Mutating a nanobody against cyanobacterial CutA

A surface that mixes apolar side chains with charged and polar groups poses a double problem: a binder must cover the greasy parts closely while replacing the water it strips from the rest. The target here, the divalent-cation tolerance protein CutA from Cyanobacteriota, presents such a mixture across its helices, strands and loops. All structures and binding effects described here are computed, not measured.

Target sequence: MPPQDLPVGLPTRLWVVLTTLPDVPTAQAIARTLVHAHLAACAQVLPPMTTIYVWENQLQEETEVLLLLKTTAGTYPALAQRLQELHPYTTPQILAIAAQDVHPPYAQWLQAWVGALPEPPR

Starting nanobody sequence: QVQLVESGGGSVQAGGSLRLSCAASGTTLSTNHLGWFRQAPGKEREGVAALLPEIDITYYADSVKGRFTVSLDNAKNTVYLQMNSLKPEDTALYYCAAGVKPIGSSSLFSYAKYWGQGTQVTVSA

Modelled complex:
């Protein structure tokens, strides 16, 4: 039987978190809040897109905005909780993807920011 | 026990103004998603306005944009709906809500954790 590795050894691994929002101002406001709280090092707000899904047996087509958040595996639980609290949707898409590899200076920069103490409010 | 109490409803002629108030106890409104909803006779309840105080974002139904303004007074733990340029179509029972999760479509506005009892607004031609 092969030895079992513990997955817990990767708290600094870079994760990309995807979430969708109704418009650009909302995405920007959430992005600023999460970066200032040291829960993400970088946030990217993409242009409006079409989202298609079925709700209550009816096809829906909505204009939404994708928000990409860069954080670490160790910080993700706090990020996800705060994002759910701020998020306008009842059941938001909050989806995390672990980066296969990261340019080392970018990873170091990101890791230095996330998980630090938040700055006090002005 | 969370309680939301609306006031400020009444009758007004078209073109007039009213300000609705919703005072809260048992929760702090500034950390909640807040909303105003309305239900006209024979119609489904619909979202009118929402406020997300922590990120300073507001939403309005298309039918009320430019006429209604939602605001929060933290010191009084009270959310307001200023309704200007009122039309007969605005006649409804208006509800304050907290823990609201609006999605921007009126079909998705109906979810809220806490509700007030409602205050009647009647707009005559």

Residues are numbered sequentially along each chain, with no antibody numbering scheme. Each design is compared with the reference, meaning the best design so far. At first this is the starting nanobody, which the modelling cannot place reliably on CutA.

Design 1. With p.Glu54Gly in the binder's CDR2 loop, predicted binding gets worse. Glycine removes a negative charge and loosens the backbone, but neither version has a dependable position on the target, so no contact can be blamed. Glu54 stays.

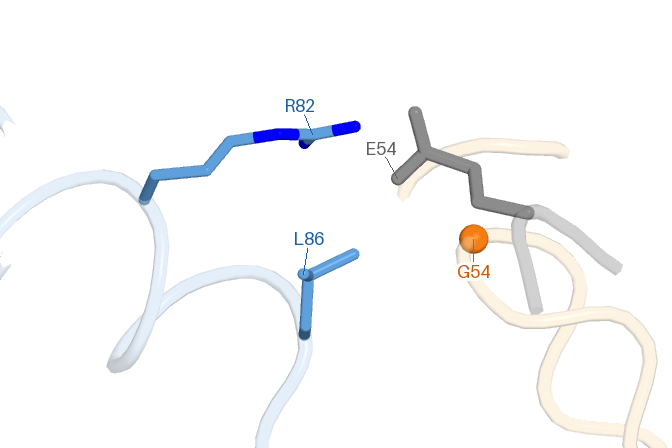
The p.Glu54Gly site beside target Arg82 and Leu86, with the old side chain in gray, the new in orange and target residues in blue. Only one of the repeated predictions is pictured each time, with dashes for its possible hydrogen bonds; the discussion ignores those that don't recur across predictions.

Design 2. The mutation modelled here is p.Tyr59Trp, also in CDR2, and it appears to impair binding. Tryptophan trades the phenolic hydroxyl for a larger ring system. The complex remains too uncertain to show why this matters, and Tyr59 is kept.

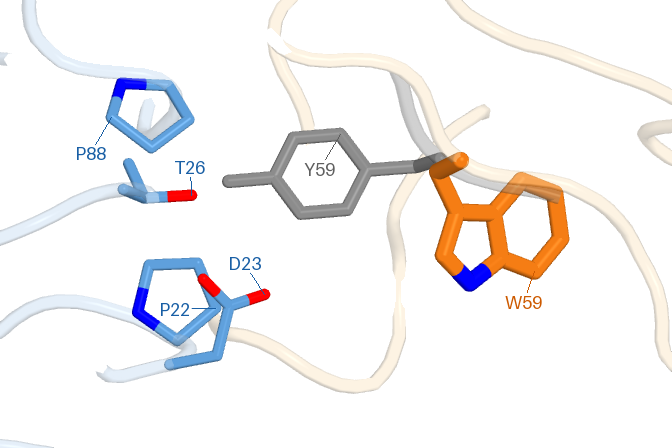
The p.Tyr59Trp site with target Pro22, Asp23, Thr26 and Pro88.

Design 3. The predicted affinity with p.Ile55His trails that of the reference. A branched hydrocarbon in CDR2 becomes a polar ring, again with no trustworthy placement before or after. Ile55 is retained.

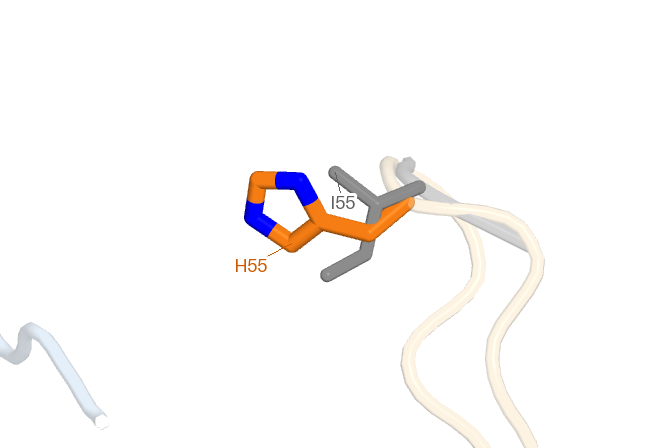
The p.Ile55His site, with the old binder overlaid on the new pose and no target residue near enough to draw.

Design 4. When it comes to p.Tyr59His, computed binding weakens. Both a larger and a smaller ring have now fared worse than tyrosine, though the unresolved pose leaves the reason open. The reference is unchanged.

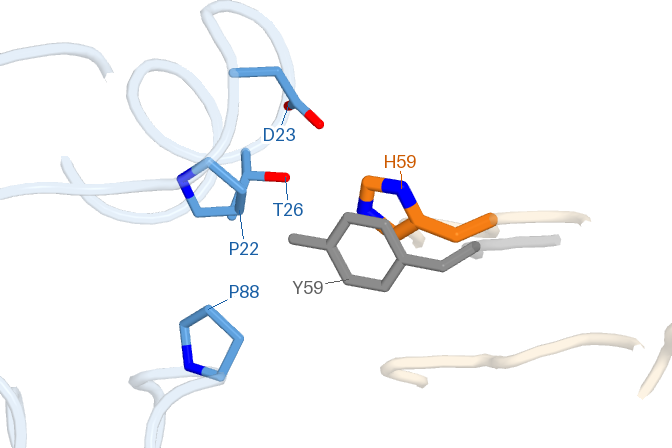
The p.Tyr59His site with target Pro22, Asp23, Thr26 and Pro88.

Design 5. Modelling p.Ile55Thr suggests that it impairs binding. Threonine keeps isoleucine's branching but is smaller and more polar. Together with the histidine result, this hints at a preference for hydrocarbon here, with no reliable contacts to confirm it. Ile55 stays.

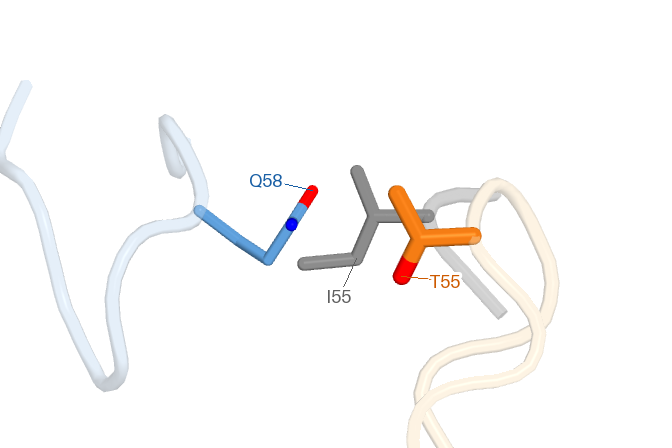
The p.Ile55Thr site near target Gln58, with the old binder overlaid on the new pose.

Design 6. The affinity expected from p.Glu54Asp falls short of the reference's. Aspartate preserves the charge on a shorter side chain, so charge alone seems insufficient. The binder's position is still uncertain, and Glu54 is kept.

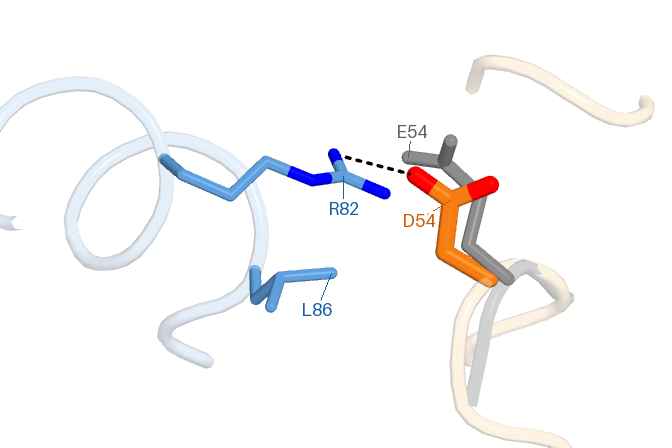
The p.Glu54Asp site with target Arg82 and Leu86.

Design 7. With p.Ser107Arg in CDR3, predicted binding gets far better. The nanobody now settles into a credible pose, in which Arg107 just grazes target Glu62. A long, positive side chain may suit this acidic neighbourhood, but so faint a contact does not explain so large a gain. This design becomes the reference.

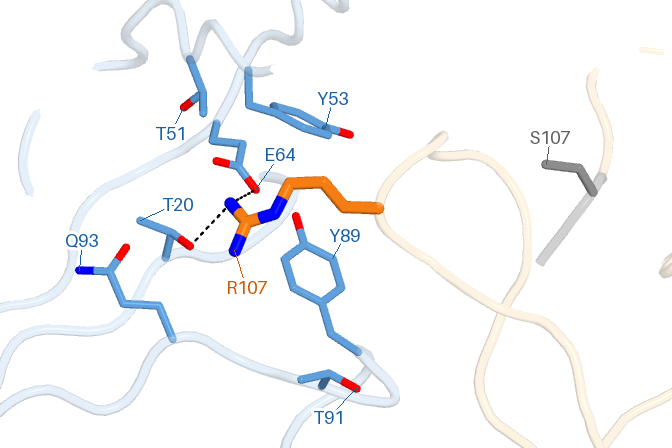
The p.Ser107Arg site with nearby target residues including Tyr53, Glu64 and Tyr89, the old binder overlaid on the new pose.

Design 8. Modelled next is p.Pro102Met in CDR3, and it appears to enhance binding greatly. Proline only rests against target Pro88. Methionine lies against both Pro88 and Tyr89, and its main chain forms hydrogen bonds with the backbones of Pro88 and Thr90, along with further bonding to Thr90. Proline has no amide hydrogen to donate and restricts backbone shape, so replacing it probably lets CDR3 pair with this target loop while the flexible side chain fits alongside. The new reference carries both Met102 and Arg107.

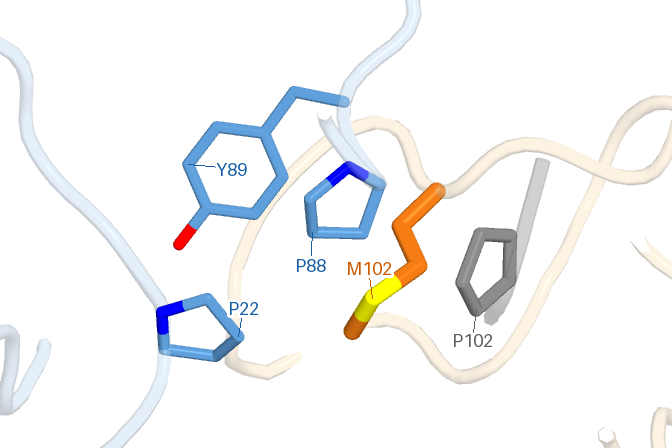
The p.Pro102Met site with target Pro22, Pro88 and Tyr89.

Design 9. The computed affinity with p.Ile57Leu trails that of the reference. In CDR2, Ile57 sits against Pro25, Thr26 and Ala29 of a target helix. Leucine loses Pro25, and binder Tyr59 loses its contact with target Pro22. New contacts from binder His33 to target Leu86 and binder Ser105 to target Tyr53 do not make up the difference. Since the two side chains are isomers, the position of the branch likely governs the fit. Ile57 stays.

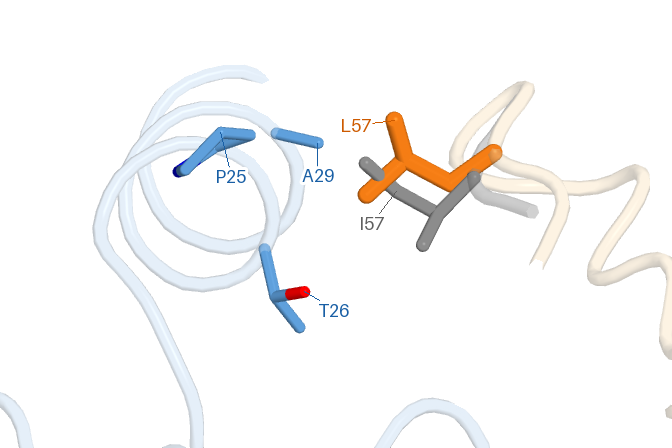
The p.Ile57Leu site with target Pro25, Thr26 and Ala29.

Design 10. For p.Ile55Tyr, predicted binding gets far worse. In the reference, Ile55 nestles among target Ala29, Ile30 and Leu86, an apolar patch between helices. With tyrosine, the binder can no longer be placed reliably. The patch seems to want a compact hydrocarbon, which would also fit the earlier histidine and threonine results. The mutation is dropped.

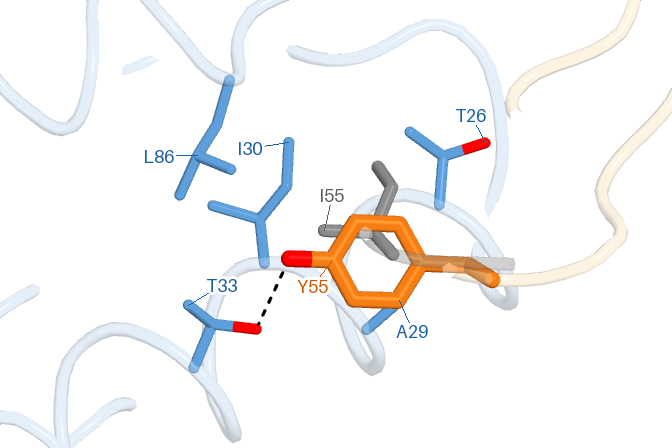
The p.Ile55Tyr site with target Thr26, Ala29, Ile30, Thr33 and Leu86.

Design 11. In the model, p.Lys101Gly in CDR3 leaves binding about the same. Lys101 donates hydrogen bonds to the backbone of target Gln84 and His87 and leans on Tyr89 and Thr90, whereas glycine only brushes Pro88 and Thr90. Binder His33 meanwhile gains contact with target Leu86 and His87. This may compensate, or the lysine's bonds may barely repay the cost of removing its water. The reference keeps Lys101.

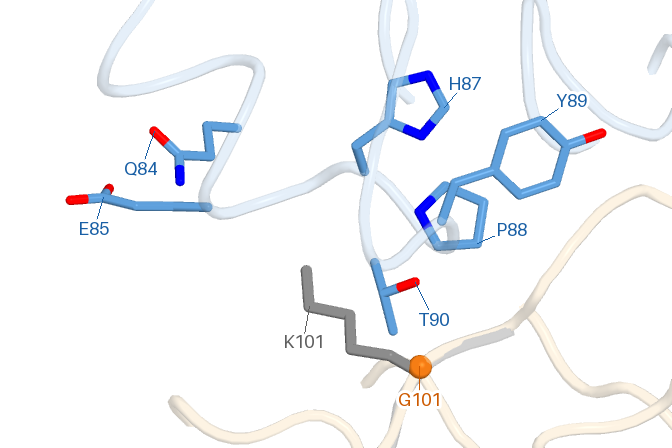
The p.Lys101Gly site with target Gln84, His87, Pro88, Tyr89 and Thr90.

Design 12. The predicted affinity with p.Ser105Ala in CDR3 roughly equals that of the reference. Serine forms a hydrogen bond to target Glu62. Alanine lacks the hydroxyl, but touches the same glutamate and bonds to it through the main chain. The hydroxyl therefore looks dispensable, although with no gain to adopt, Ser105 stays.

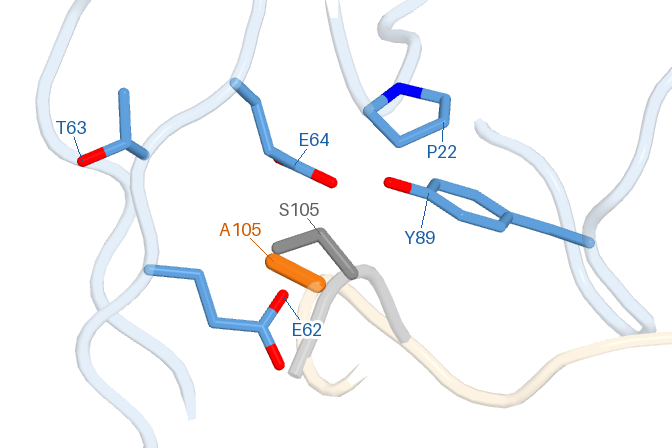
The p.Ser105Ala site with nearby target residues including Glu62, Glu64 and Tyr89.

Design 13. When it comes to p.Ile55Pro, computed binding falls sharply. Proline still meets target Ala29 and Ile30 but no longer reaches Leu86, and binder Ile57 loses target Pro25. Being apolar is evidently not enough: the side chain probably needs isoleucine's reach and shape, and the proline ring may also distort CDR2. Ile55 is kept.

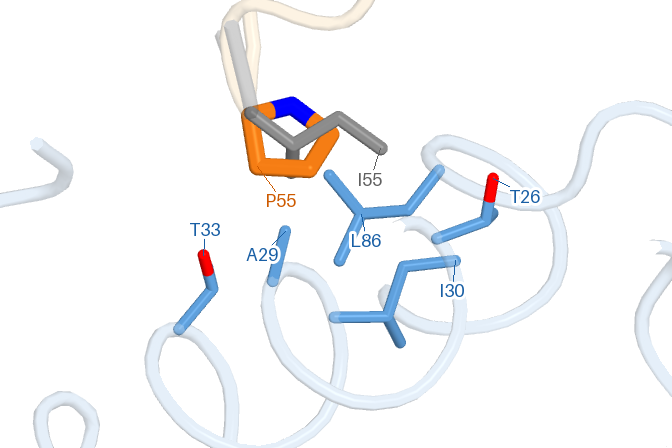
The p.Ile55Pro site with target Thr26, Ala29, Ile30, Thr33 and Leu86.

Design 14. Modelling p.Ser106Tyr in CDR3 suggests that binding is largely unaffected. Serine has no consistent contact with CutA, and tyrosine only skims target Tyr53 and Glu62. The ring presumably buries too little surface to help, and the reference stands.

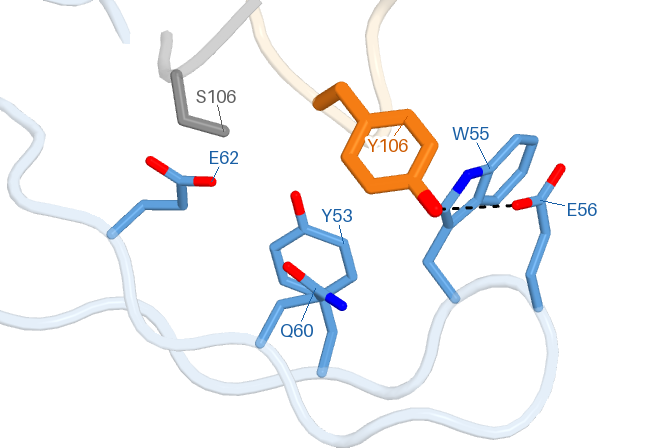
The p.Ser106Tyr site with nearby target residues including Tyr53, Trp55 and Glu62, the old binder overlaid on the new pose.

Design 15. The affinity expected from p.Met102Ile is below that of the reference. Isoleucine preserves the main-chain pairing with target Pro88 and Thr90 and the contacts with Pro88 and Tyr89, but the additional hydrogen bond to Thr90 disappears. Like proline, though less severely, a side chain that branches close to the backbone may constrain how the loop settles. Met102 stays.

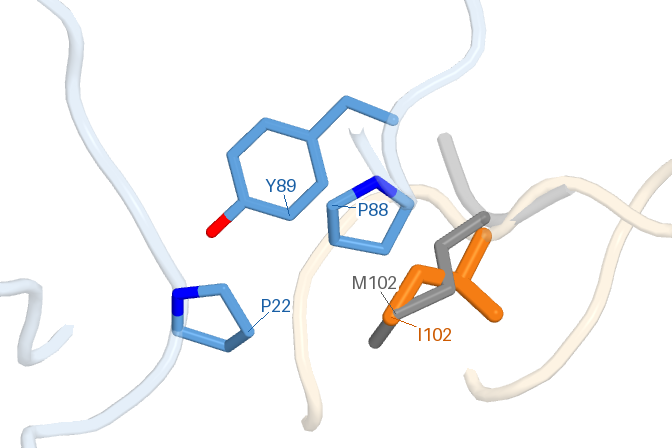
The p.Met102Ile site with target Pro22, Pro88 and Tyr89.

Design 16. With p.Gly104Asn in CDR3, predicted binding stays about where it was. Glycine lightly touches target Tyr89, while asparagine forms hydrogen bonds to target Tyr53 and Glu62 and rests against the latter. Binder Met102 loses its additional bond to target Thr90, so gain and loss may cancel. Gly104 is retained.

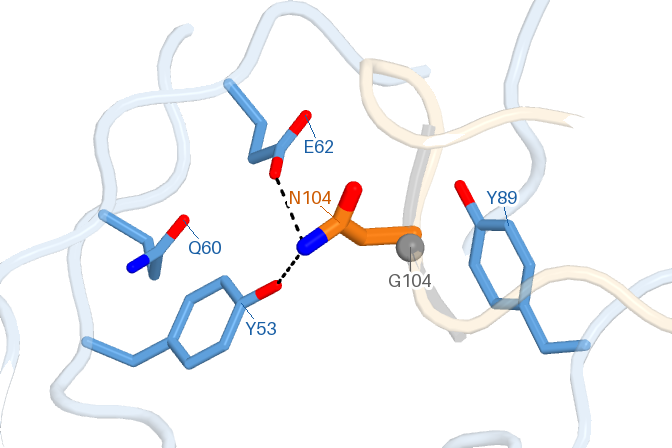
The p.Gly104Asn site with target Tyr53, Gln60, Glu62 and Tyr89.

Design 17. The mutation modelled here is p.Gly104Tyr, and it appears to make little difference to binding. In place of glycine's light touch on target Tyr89, tyrosine lies against target Tyr53 and Trp55 and forms a main-chain hydrogen bond to Tyr53. As with asparagine, added contacts bring no clear benefit, and the contacts alone do not say why. The reference is unchanged.

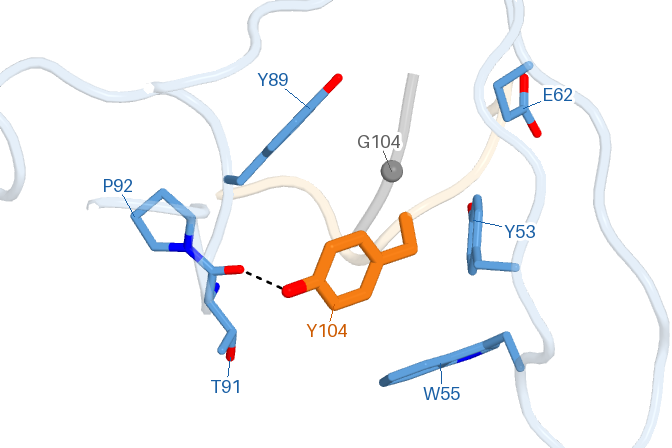
The p.Gly104Tyr site with nearby target residues including Tyr53, Trp55, Glu62 and Tyr89.

The best design overall is design 8, p.Pro102Met/p.Ser107Arg. It is predicted to bind far better than the starting nanobody, and its interface is modelled with confidence.

Final sequence: QVQLVESGGGSVQAGGSLRLSCAASGTTLSTNHLGWFRQAPGKEREGVAALLPEIDITYYADSVKGRFTVSLDNAKNTVYLQMNSLKPEDTALYYCAAGVKMIGSSRLFSYAKYWGQGTQVTVSA

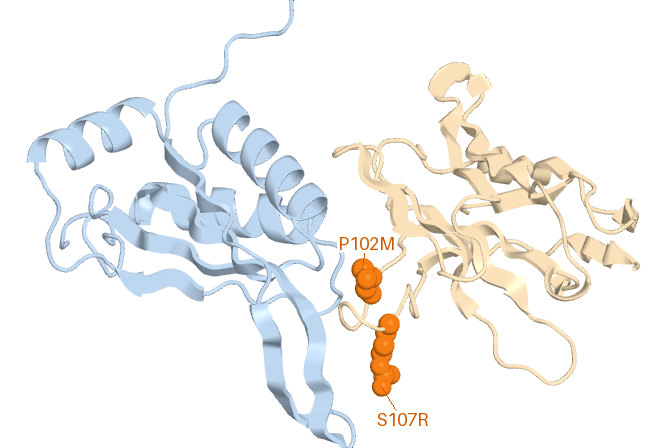
The whole final complex, with CutA in pale blue, the nanobody in pale orange and the side chains from p.Pro102Met/p.Ser107Arg as orange spheres.

On CutA's helices, the predictions favor closely fitted hydrocarbon: binder Ile55 against target Ala29, Ile30 and Leu86, and binder Ile57 against target Pro25, Thr26 and Ala29. Polar contacts surround this patch. Binder Glu54 forms a salt bridge with target Arg82, binder Tyr59 touches target Pro22 and bonds to Thr26, and binder His33 in CDR1 bonds to the backbone of target Glu85. Glutamate at 54 and tyrosine at 59 are preferred, though their alternatives were tried only while the pose was uncertain.

Along the target loop from Pro88 to Thr90, the predictions favor main-chain pairing through a flexible, unbranched apolar residue at binder position 102, here methionine. They also favor arginine at 107, for reasons its contacts leave unclear. Binder Ile103 meets target Trp55 but is untested, while positions 101, 104, 105 and 106 tolerate the mutations tried without clear gain. The models argue against proline or isoleucine at 102, polar, aromatic or proline residues at 55, and even leucine at 57. Extra contacts alone are not a reason to expect tighter binding.